Student: The target is Protein yippee-like, from Bilateria, possibly just one domain of it.

Target sequence: MGRLFLEHLGGTRLFSCTNCDVFLTNRSELVSTRFTGATGRAFLFNKVVNLDFGEVQDRIMLTGRHMVRDVSCKKCKVKLGWMYEFATDESQRYKEGRVILERALITESEGFPENVVKNQETDTSPAVSSH

The binder is a nanobody, starting from: QVQLQESGGGLVQAGSSLRLACAATGSNFSEYDMGWYRQAPGKQRGMVAIILVLGFTSYADSVKGRFTISRDNAKNTVYLQMNSLKPEDTATYYCHASDMDSYDPGFKRPEYWGQGTQVTVSS

Structure prediction before any mutation:
């Protein structure tokens, strides 16, 4: 149905979906690299764009009970991680509203994502490639 | 393994400031997420502030805007600057260190606590 609207946060040191190269977030949004998901190491980000969210799920973690949603790439629909909706323990509440992306499922680049050019919201071809 | 020693507590008037310090001895201070917790008589121990390895900070609602957590990895020390103190802030303050957050339910995360330092705020 028509055009897919994709967002960009700007910045350098970008993270994109490994499967389809859509922009997700940047290094300035990185909160912690000290998480583990199904594919190994996972990163917690303050803000991530271009996601679809699954239904709320109850999960029991070593750090307590959490409610989460799976997150998937908005373009290619590959599952990338989860978002924390709720954390029972006050020391874990900092995660609420924040997104885990699994390290194996994202790719870091220097600010020129393959399919997003200089904050344009069109699906037309690449813009000027300069810093 | 890390050992934690708090200092800087005391008796102060409402509206005053205090700065707590937590000195860590042992290895790998820079690899721990750090925090301050407090416990008043008859209450459960509660989170006050945390600071993660990469510098992200979070605060309990009751202290936001008044307290600031910071860390100095060169000195193996975490600080809590407490401004505009209220009688409700009276508690024993504990330093906390934890190694890793894990998604694996069977993985136990090491954590360490200091002995605590008393802060008493008189009205």
């Amino acid at each position: 149905m028509g055009r897919l609207f994709l967002e960009h946060l700007g910045g350098t040191r970008l993270f994109s979906c490994t499967n389809c190269d859509v922009f997700l977030t940047n290094r300035s949004e990185l909160v912690s690299t000290r998480f583990t998901g199904a594919t190994g190491r996972a990163f917690l980000f303050n803000k991530v764009v271009n996601l679809d969210f699954g239904e709320v799920q109850d999960r029991i973690m070593l750090t307590g009970r959490h409610m989460v949603r799976d997150v998937s790439c908005k373009k290619c629909k590959v599952k990338l991680g989860w978002m924390y909706e709720f954390a029972t323990d006050e020391s874990q509440r900092y995660k609420e509203g924040r997104v885990i992306l699994e390290r194996a499922l994202i790719t870091e680049s220097e600010g020129f994502p393959e399919n997003v050019v200089k904050n344009q919201e069109t699906d037309t071809s690449p813009a000027v490639s300069s810093h | 393994q890390v050992q934690l020693q708090e200092s800087g507590g005391g008796l102060v008037q409402a509206g005053s400031s205090l700065r707590l310090a937590c000195a860590a001895t042992g290895s790998n201070f820079s690899e721990y997420d750090m925090g301050w917790y407090r416990q008043a008589p008859g209450k459960q121990r509660g989170m006050v502030a945390i600071i993660l390895v990469l510098g992200f900070t979070s605060y309990a609602d009751s202290v936001k805007g008044r307290f600031t957590i910071s860390r100095d990895n060169a000195k193996n020390t975490v600080y809590l600057q407490m401004n505009s103190l209220k009688p409700e802030d009276t508690a024993t303050y504990y330093c906390h260190a934890s190694d890793m957050d894990s998604y694996d339910p069977g993985f136990k995360r090491p954590e360490y606590w200091g002995q605590g330092t008393q802060v008493t705020v008189s009205s």

Where does it sit?

Tutor: On a site formed largely by the target's loops around Arg34 and Leu62 and its helix around Tyr94. Numbering is sequential along each chain, rather than by an antibody scheme. All structures and effects here come from comparing computed predictions, not from measurements.

Student: The first round pairs I50V with D101L. In the binder, CDR2's Ile50 rests on target Tyr94, while CDR3's Asp101 touches target Phe35 and forms a salt bridge with Lys95. How would these edits change the interaction?

Tutor: They are predicted to weaken it greatly, leaving no reliable placement for the binder. Valine shortens a hydrophobic contact and leucine cannot pair with lysine, so either could be responsible.

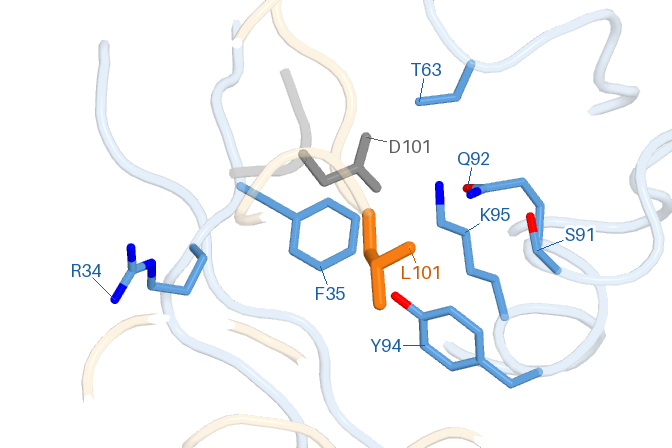
D101L near target Phe35 and Lys95, with the old side chain gray, the new one orange and target residues blue. Dashes in these pictures mark polar contacts in a single prediction; the description keeps to bonds found in a majority of the models.

Student: Binder Ser58, in CDR2, only grazes target Tyr94. Is S58M a gain, a loss or neutral?

Tutor: A large predicted loss, with no dependable model of the complex. Serine's faint contact doesn't explain why.

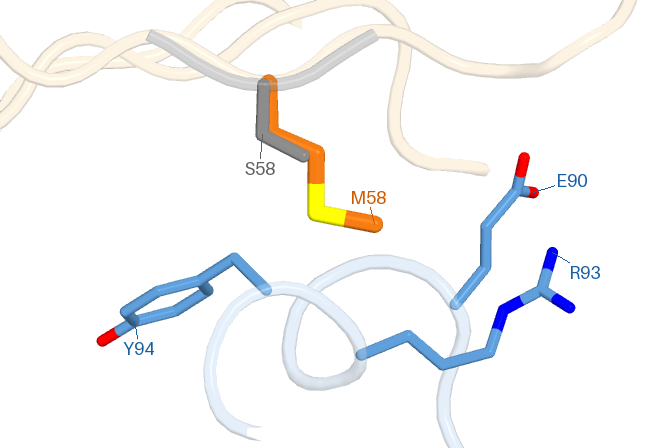
S58M beside target Glu90, Arg93 and Tyr94.

Student: In CDR3, Tyr103 lies against target Thr36, Gly37, Arg59 and Trp82. Which way does Y103W shift affinity?

Tutor: Upward in the prediction, so it enters the working design. Tryptophan keeps those neighbors, reaches target Met61 and makes a backbone-to-backbone hydrogen bond with Thr36. Either the added packing or that bond might help.

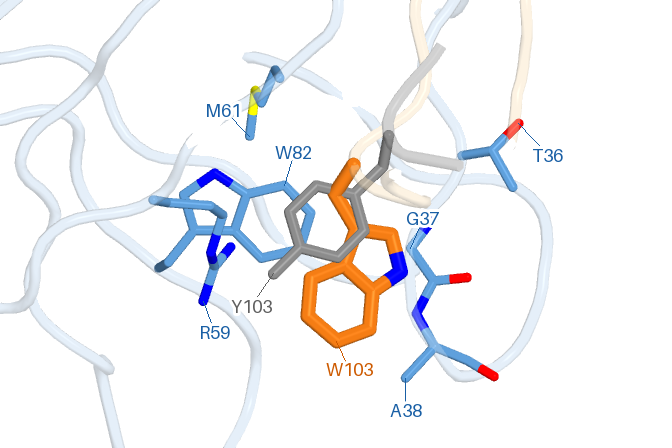
Y103W among target Thr36, Gly37, Arg59, Met61 and Trp82.

Student: CDR2's Leu52 sits against target Tyr94. Will L52V let the binder engage more strongly?

Tutor: No, far less strongly, the model predicts, and it finds no convincing binding position. Valine is shorter and branches nearer the backbone, so it may not fit the ring as leucine does.

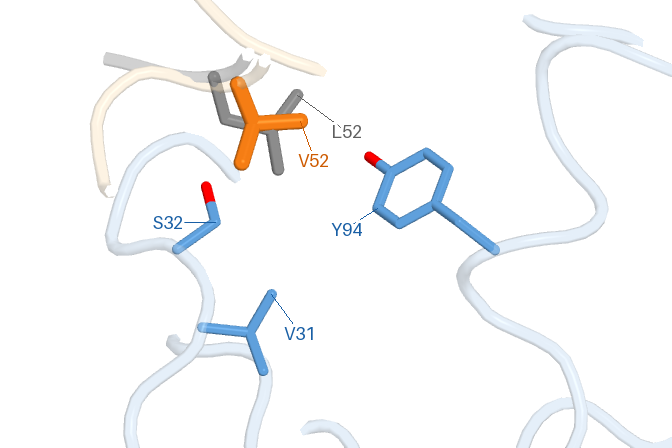
L52V near target Val31, Ser32 and Tyr94.

Student: Binder Trp103 has its backbone bond to target Thr36 and contacts Gly37, Arg59, Met61 and Trp82. Is W103G harmful or helpful?

Tutor: Very helpful by prediction, and it is carried forward. The packing disappears, but the backbone bond stays, and binder Ser102 gains a hydrogen bond to target Thr36. That suggests the loop's placement matters more than a large ring here.

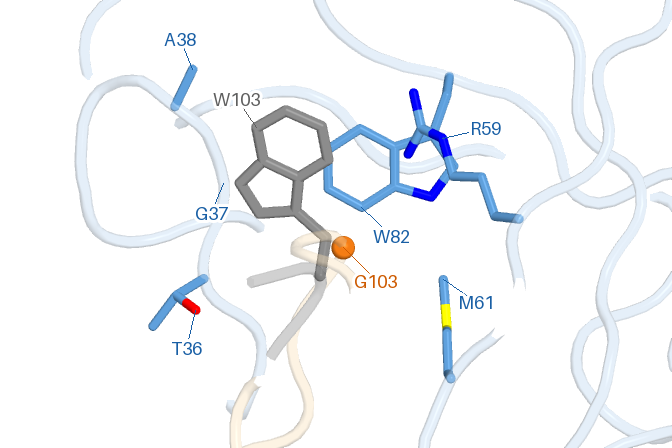
W103G near target Thr36, Met61 and Trp82.

Student: Next come F56L, D99Y and R109Y. CDR2's Phe56 contacts target Val31, Tyr94 and Arg98. In CDR3, Asp99 has a salt bridge with target Arg34, and Arg109 brushes target Leu62, Thr63 and Gln92. Can this variant out-bind the working design?

Tutor: Yes, it is predicted to, and all three edits stay. Leu56 keeps the same partners. Tyr99 trades the salt bridge for packing and a backbone hydrogen bond with target Arg34, while binder Tyr109 and Met100 settle against target Thr36. Broader packing may explain it, but no single edit can take the credit.

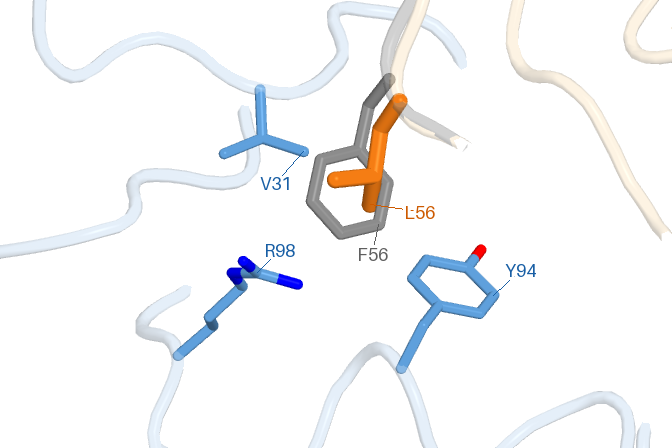
F56L beside target Val31, Tyr94 and Arg98.

Student: Binder Gly103 bonds to the backbone of target Thr36, and Gly106, also in CDR3, has no lasting contact. What would G103S with G106S do to the interaction?

Tutor: Strengthen it, in the model, so both join the working design. Ser103 keeps the bond and touches target Met61 and Trp82, while Ser106 still has no steady partner. Binder Asp101 gains a hydrogen bond to target Thr63, and binder Ser102 a backbone bond with target Leu62, though binder Tyr109 loses its packing on Thr36. Replacing flexible glycines may steady the loop, but the two effects can't be separated.

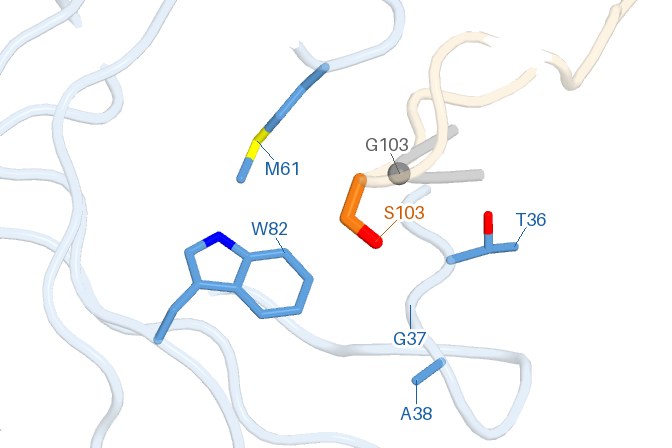
G103S near target Thr36, Met61 and Trp82.

Student: Binder Asp101 now bonds to the backbone of target Arg34 and Thr36, touches Phe35, hydrogen-bonds to Thr63 and pairs with Lys95. Binder Ser102 bonds to target Thr36 and Leu62. How would you label D101G with S102D?

Tutor: As a large predicted loss. Asp102 takes over the target's Lys95 and Thr63 and bonds to its Tyr84, but Gly101 hardly touches anything. Binder Val53, Tyr99 and Met100 also lose contacts with target Arg34. Moving the acid along one position apparently can't make up for that loosening.

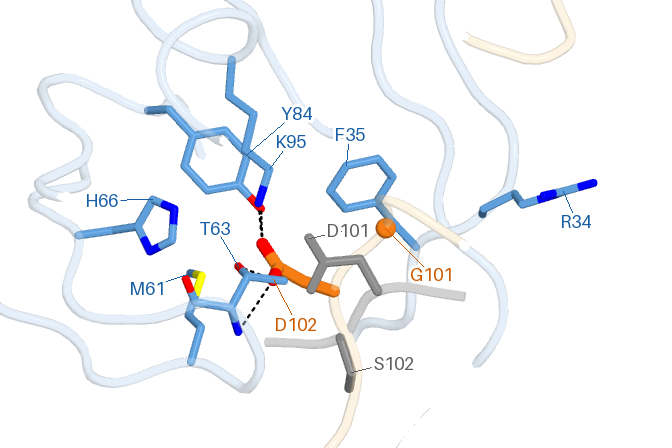
S102D and D101G near target Arg34, Phe35, Thr63, Tyr84 and Lys95.

Student: Consider L54I, M100T and Y109Q. CDR2's Leu54 lies on target Leu30 and Val31. In CDR3, Met100 spans target Arg34, Phe35, Thr36 and Arg41, and Tyr109 hydrogen-bonds to target Thr36 and rests on Leu62. Where does affinity go?

Tutor: Sharply downward, as computed, with no trustworthy arrangement of the complex. Three packing side chains change shape or polarity together, so the blame can't be assigned.

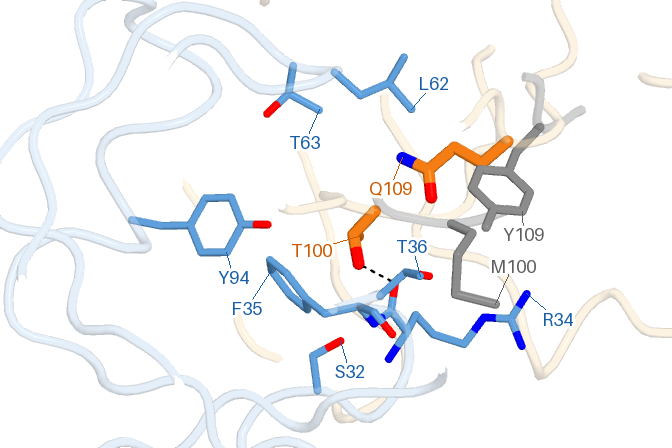
M100T and Y109Q near target Arg34, Phe35, Thr36 and Leu62.

Student: Binder Ser58 still just skims target Tyr94. Will S58H give stronger engagement?

Tutor: No, about the same is predicted, so serine stays. Histidine contacts target Arg93 and Tyr94 and bonds to the backbone of Glu90, but binder Asp61 loses its own bond to Glu90, along with a close like-charge contact. The changes may cancel. Since histidine is tolerated in this later design, size alone is a poor explanation for methionine's result.

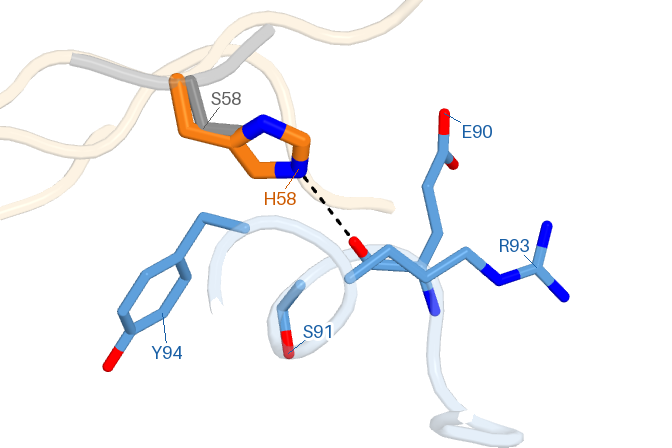
S58H beside target Glu90, Arg93 and Tyr94.

Student: Binder Tyr109 has that hydrogen bond to target Thr36 and leans on Leu62. Does Y109F help or harm?

Tutor: Neither; it is predicted to be roughly neutral and isn't adopted. Phenylalanine loses the bond but keeps the target's Leu62, suggesting the hydroxyl adds little.

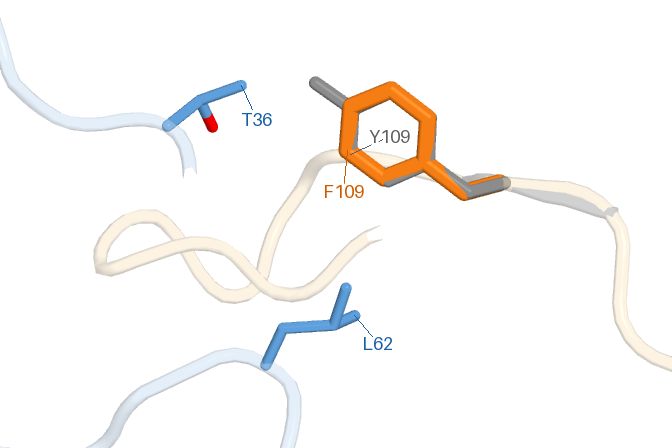
Y109F beside target Thr36 and Leu62.

Student: Take D33L, L52I and D101N together. CDR1's Asp33 scarcely meets target Arg34, binder Leu52 rests on target Tyr94, and binder Asp101 holds target Arg34, Phe35, Thr36, Thr63 and Lys95. Can this beat the working design?

Tutor: No, it falls far short in the prediction, with no credible docked position. Isoleucine branches near the backbone, as valine does, which makes position 52 a suspect. But two negative charges also vanish, so the cause stays open.

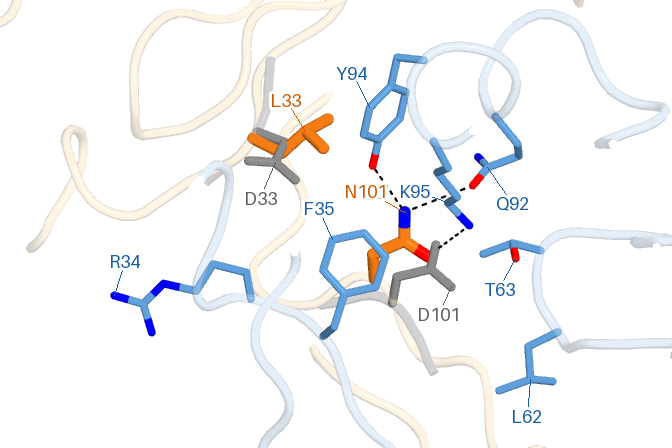
D101N and D33L near target Arg34, Phe35, Thr63 and Lys95.

Student: How would D101Q alone, replacing that same aspartate and its salt bridge to target Lys95, change the interaction?

Tutor: It likely wouldn't, according to the model, so aspartate remains. Glutamine keeps the backbone bonds and Phe35 contact, and hydrogen-bonds to target Gln92, Tyr94 and Lys95. Binder Ser102 loses its contacts as binder Ser103, Lys108 and Tyr109 gain some. The charge seems replaceable, so its removal alone need not explain the earlier losses involving this position.

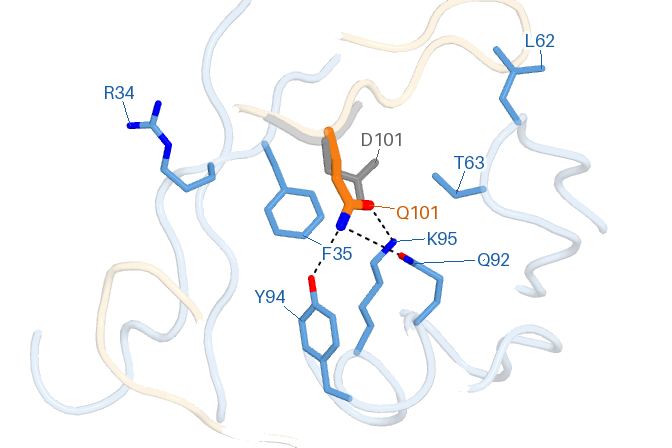
D101Q near target Phe35, Gln92, Tyr94 and Lys95.

Student: Binder Leu54 covers target Leu30 and Val31. Is L54R a gain, a loss or neutral?

Tutor: A large computed loss. Arginine keeps both contacts and bonds to Leu30's backbone, but brings positive charge near target Arg27, and repulsion is a plausible cause. Farther off, binder Ser103 loses target Met61, and binder Tyr109 loses target Thr36 and Leu62.

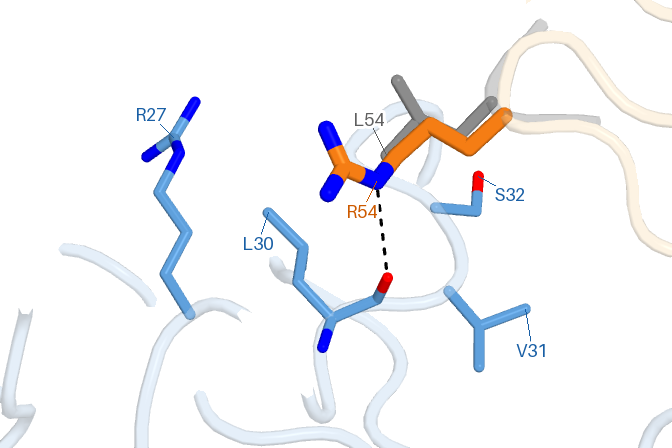
L54R near target Arg27, Leu30 and Val31.

Student: With binder Ser58 at the edge of target Tyr94, which way does S58T move affinity?

Tutor: Neither way; predicted affinity is about unchanged, and the edit is left out. Threonine settles on target Tyr94 while binder Ile50 shifts from that ring to target Ser91, so one contact may simply replace another.

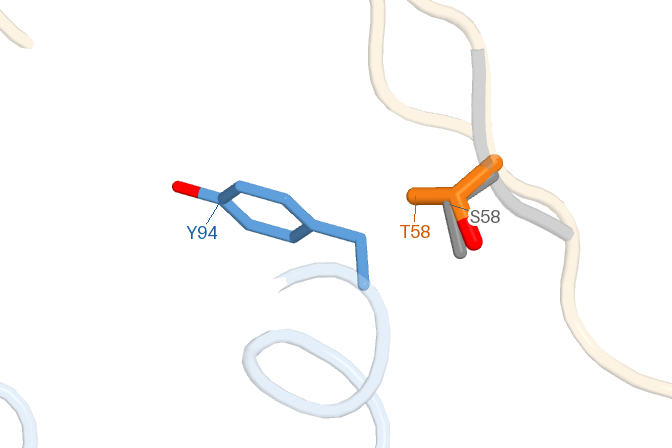
S58T beside target Tyr94.

Student: CDR3's Asp104 makes only glancing contact with target Leu62. Will D104S make the binder engage more strongly?

Tutor: No, less strongly, by prediction, so aspartate is retained. Serine's contact is just as faint. Binder Ser103 gains a bond to the backbone of target Thr36, while binder Tyr109 loses its bond to that residue. These contacts don't explain the drop; an effect on loop shape is possible.

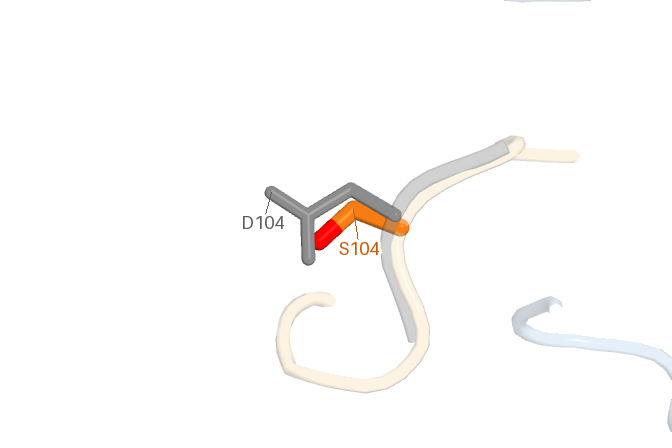
D104S, with no target residue close enough to be drawn.

Student: Which design comes out best overall?

Tutor: The working design carrying F56L, D99Y, Y103S, G106S and R109Y. It is predicted to bind far better than the start, with a confidently modelled interface.

Its sequence is: QVQLQESGGGLVQAGSSLRLACAATGSNFSEYDMGWYRQAPGKQRGMVAIILVLGLTSYADSVKGRFTISRDNAKNTVYLQMNSLKPEDTATYYCHASYMDSSDPSFKYPEYWGQGTQVTVSS

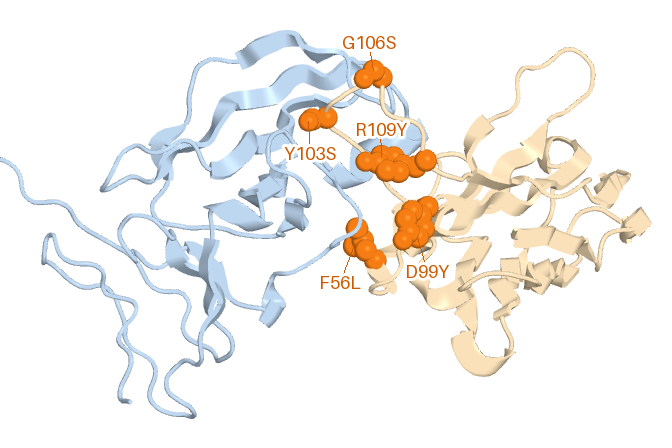
The whole final complex, with the target pale blue, the binder pale orange and side chains that differ from the start as orange spheres.

Student: So what does this target want from a binder?

Tutor: The predictions favor hydrophobic CDR2 side chains on the target's Leu30, Val31 and Tyr94, particularly leucines at binder positions 52 and 54, alongside Ile50 and Leu56. They also favor a CDR3 that follows the target's backbone from Arg34 to Thr36. There, binder Tyr99 and Met100 supply packing, position 101 takes a hydrogen-bonding aspartate or glutamine, and Ser102 links target Thr36 and Leu62. Position 103 does best small, Asp104 is worth keeping, and either tyrosine or phenylalanine serves at 109.

They disfavor valine at binder position 52, methionine at 58, positive charge near target Arg27, and moving the binder's acid from 101 to 102 with glycine left behind. Extra contacts offer no predicted benefit when they displace those already holding the interface.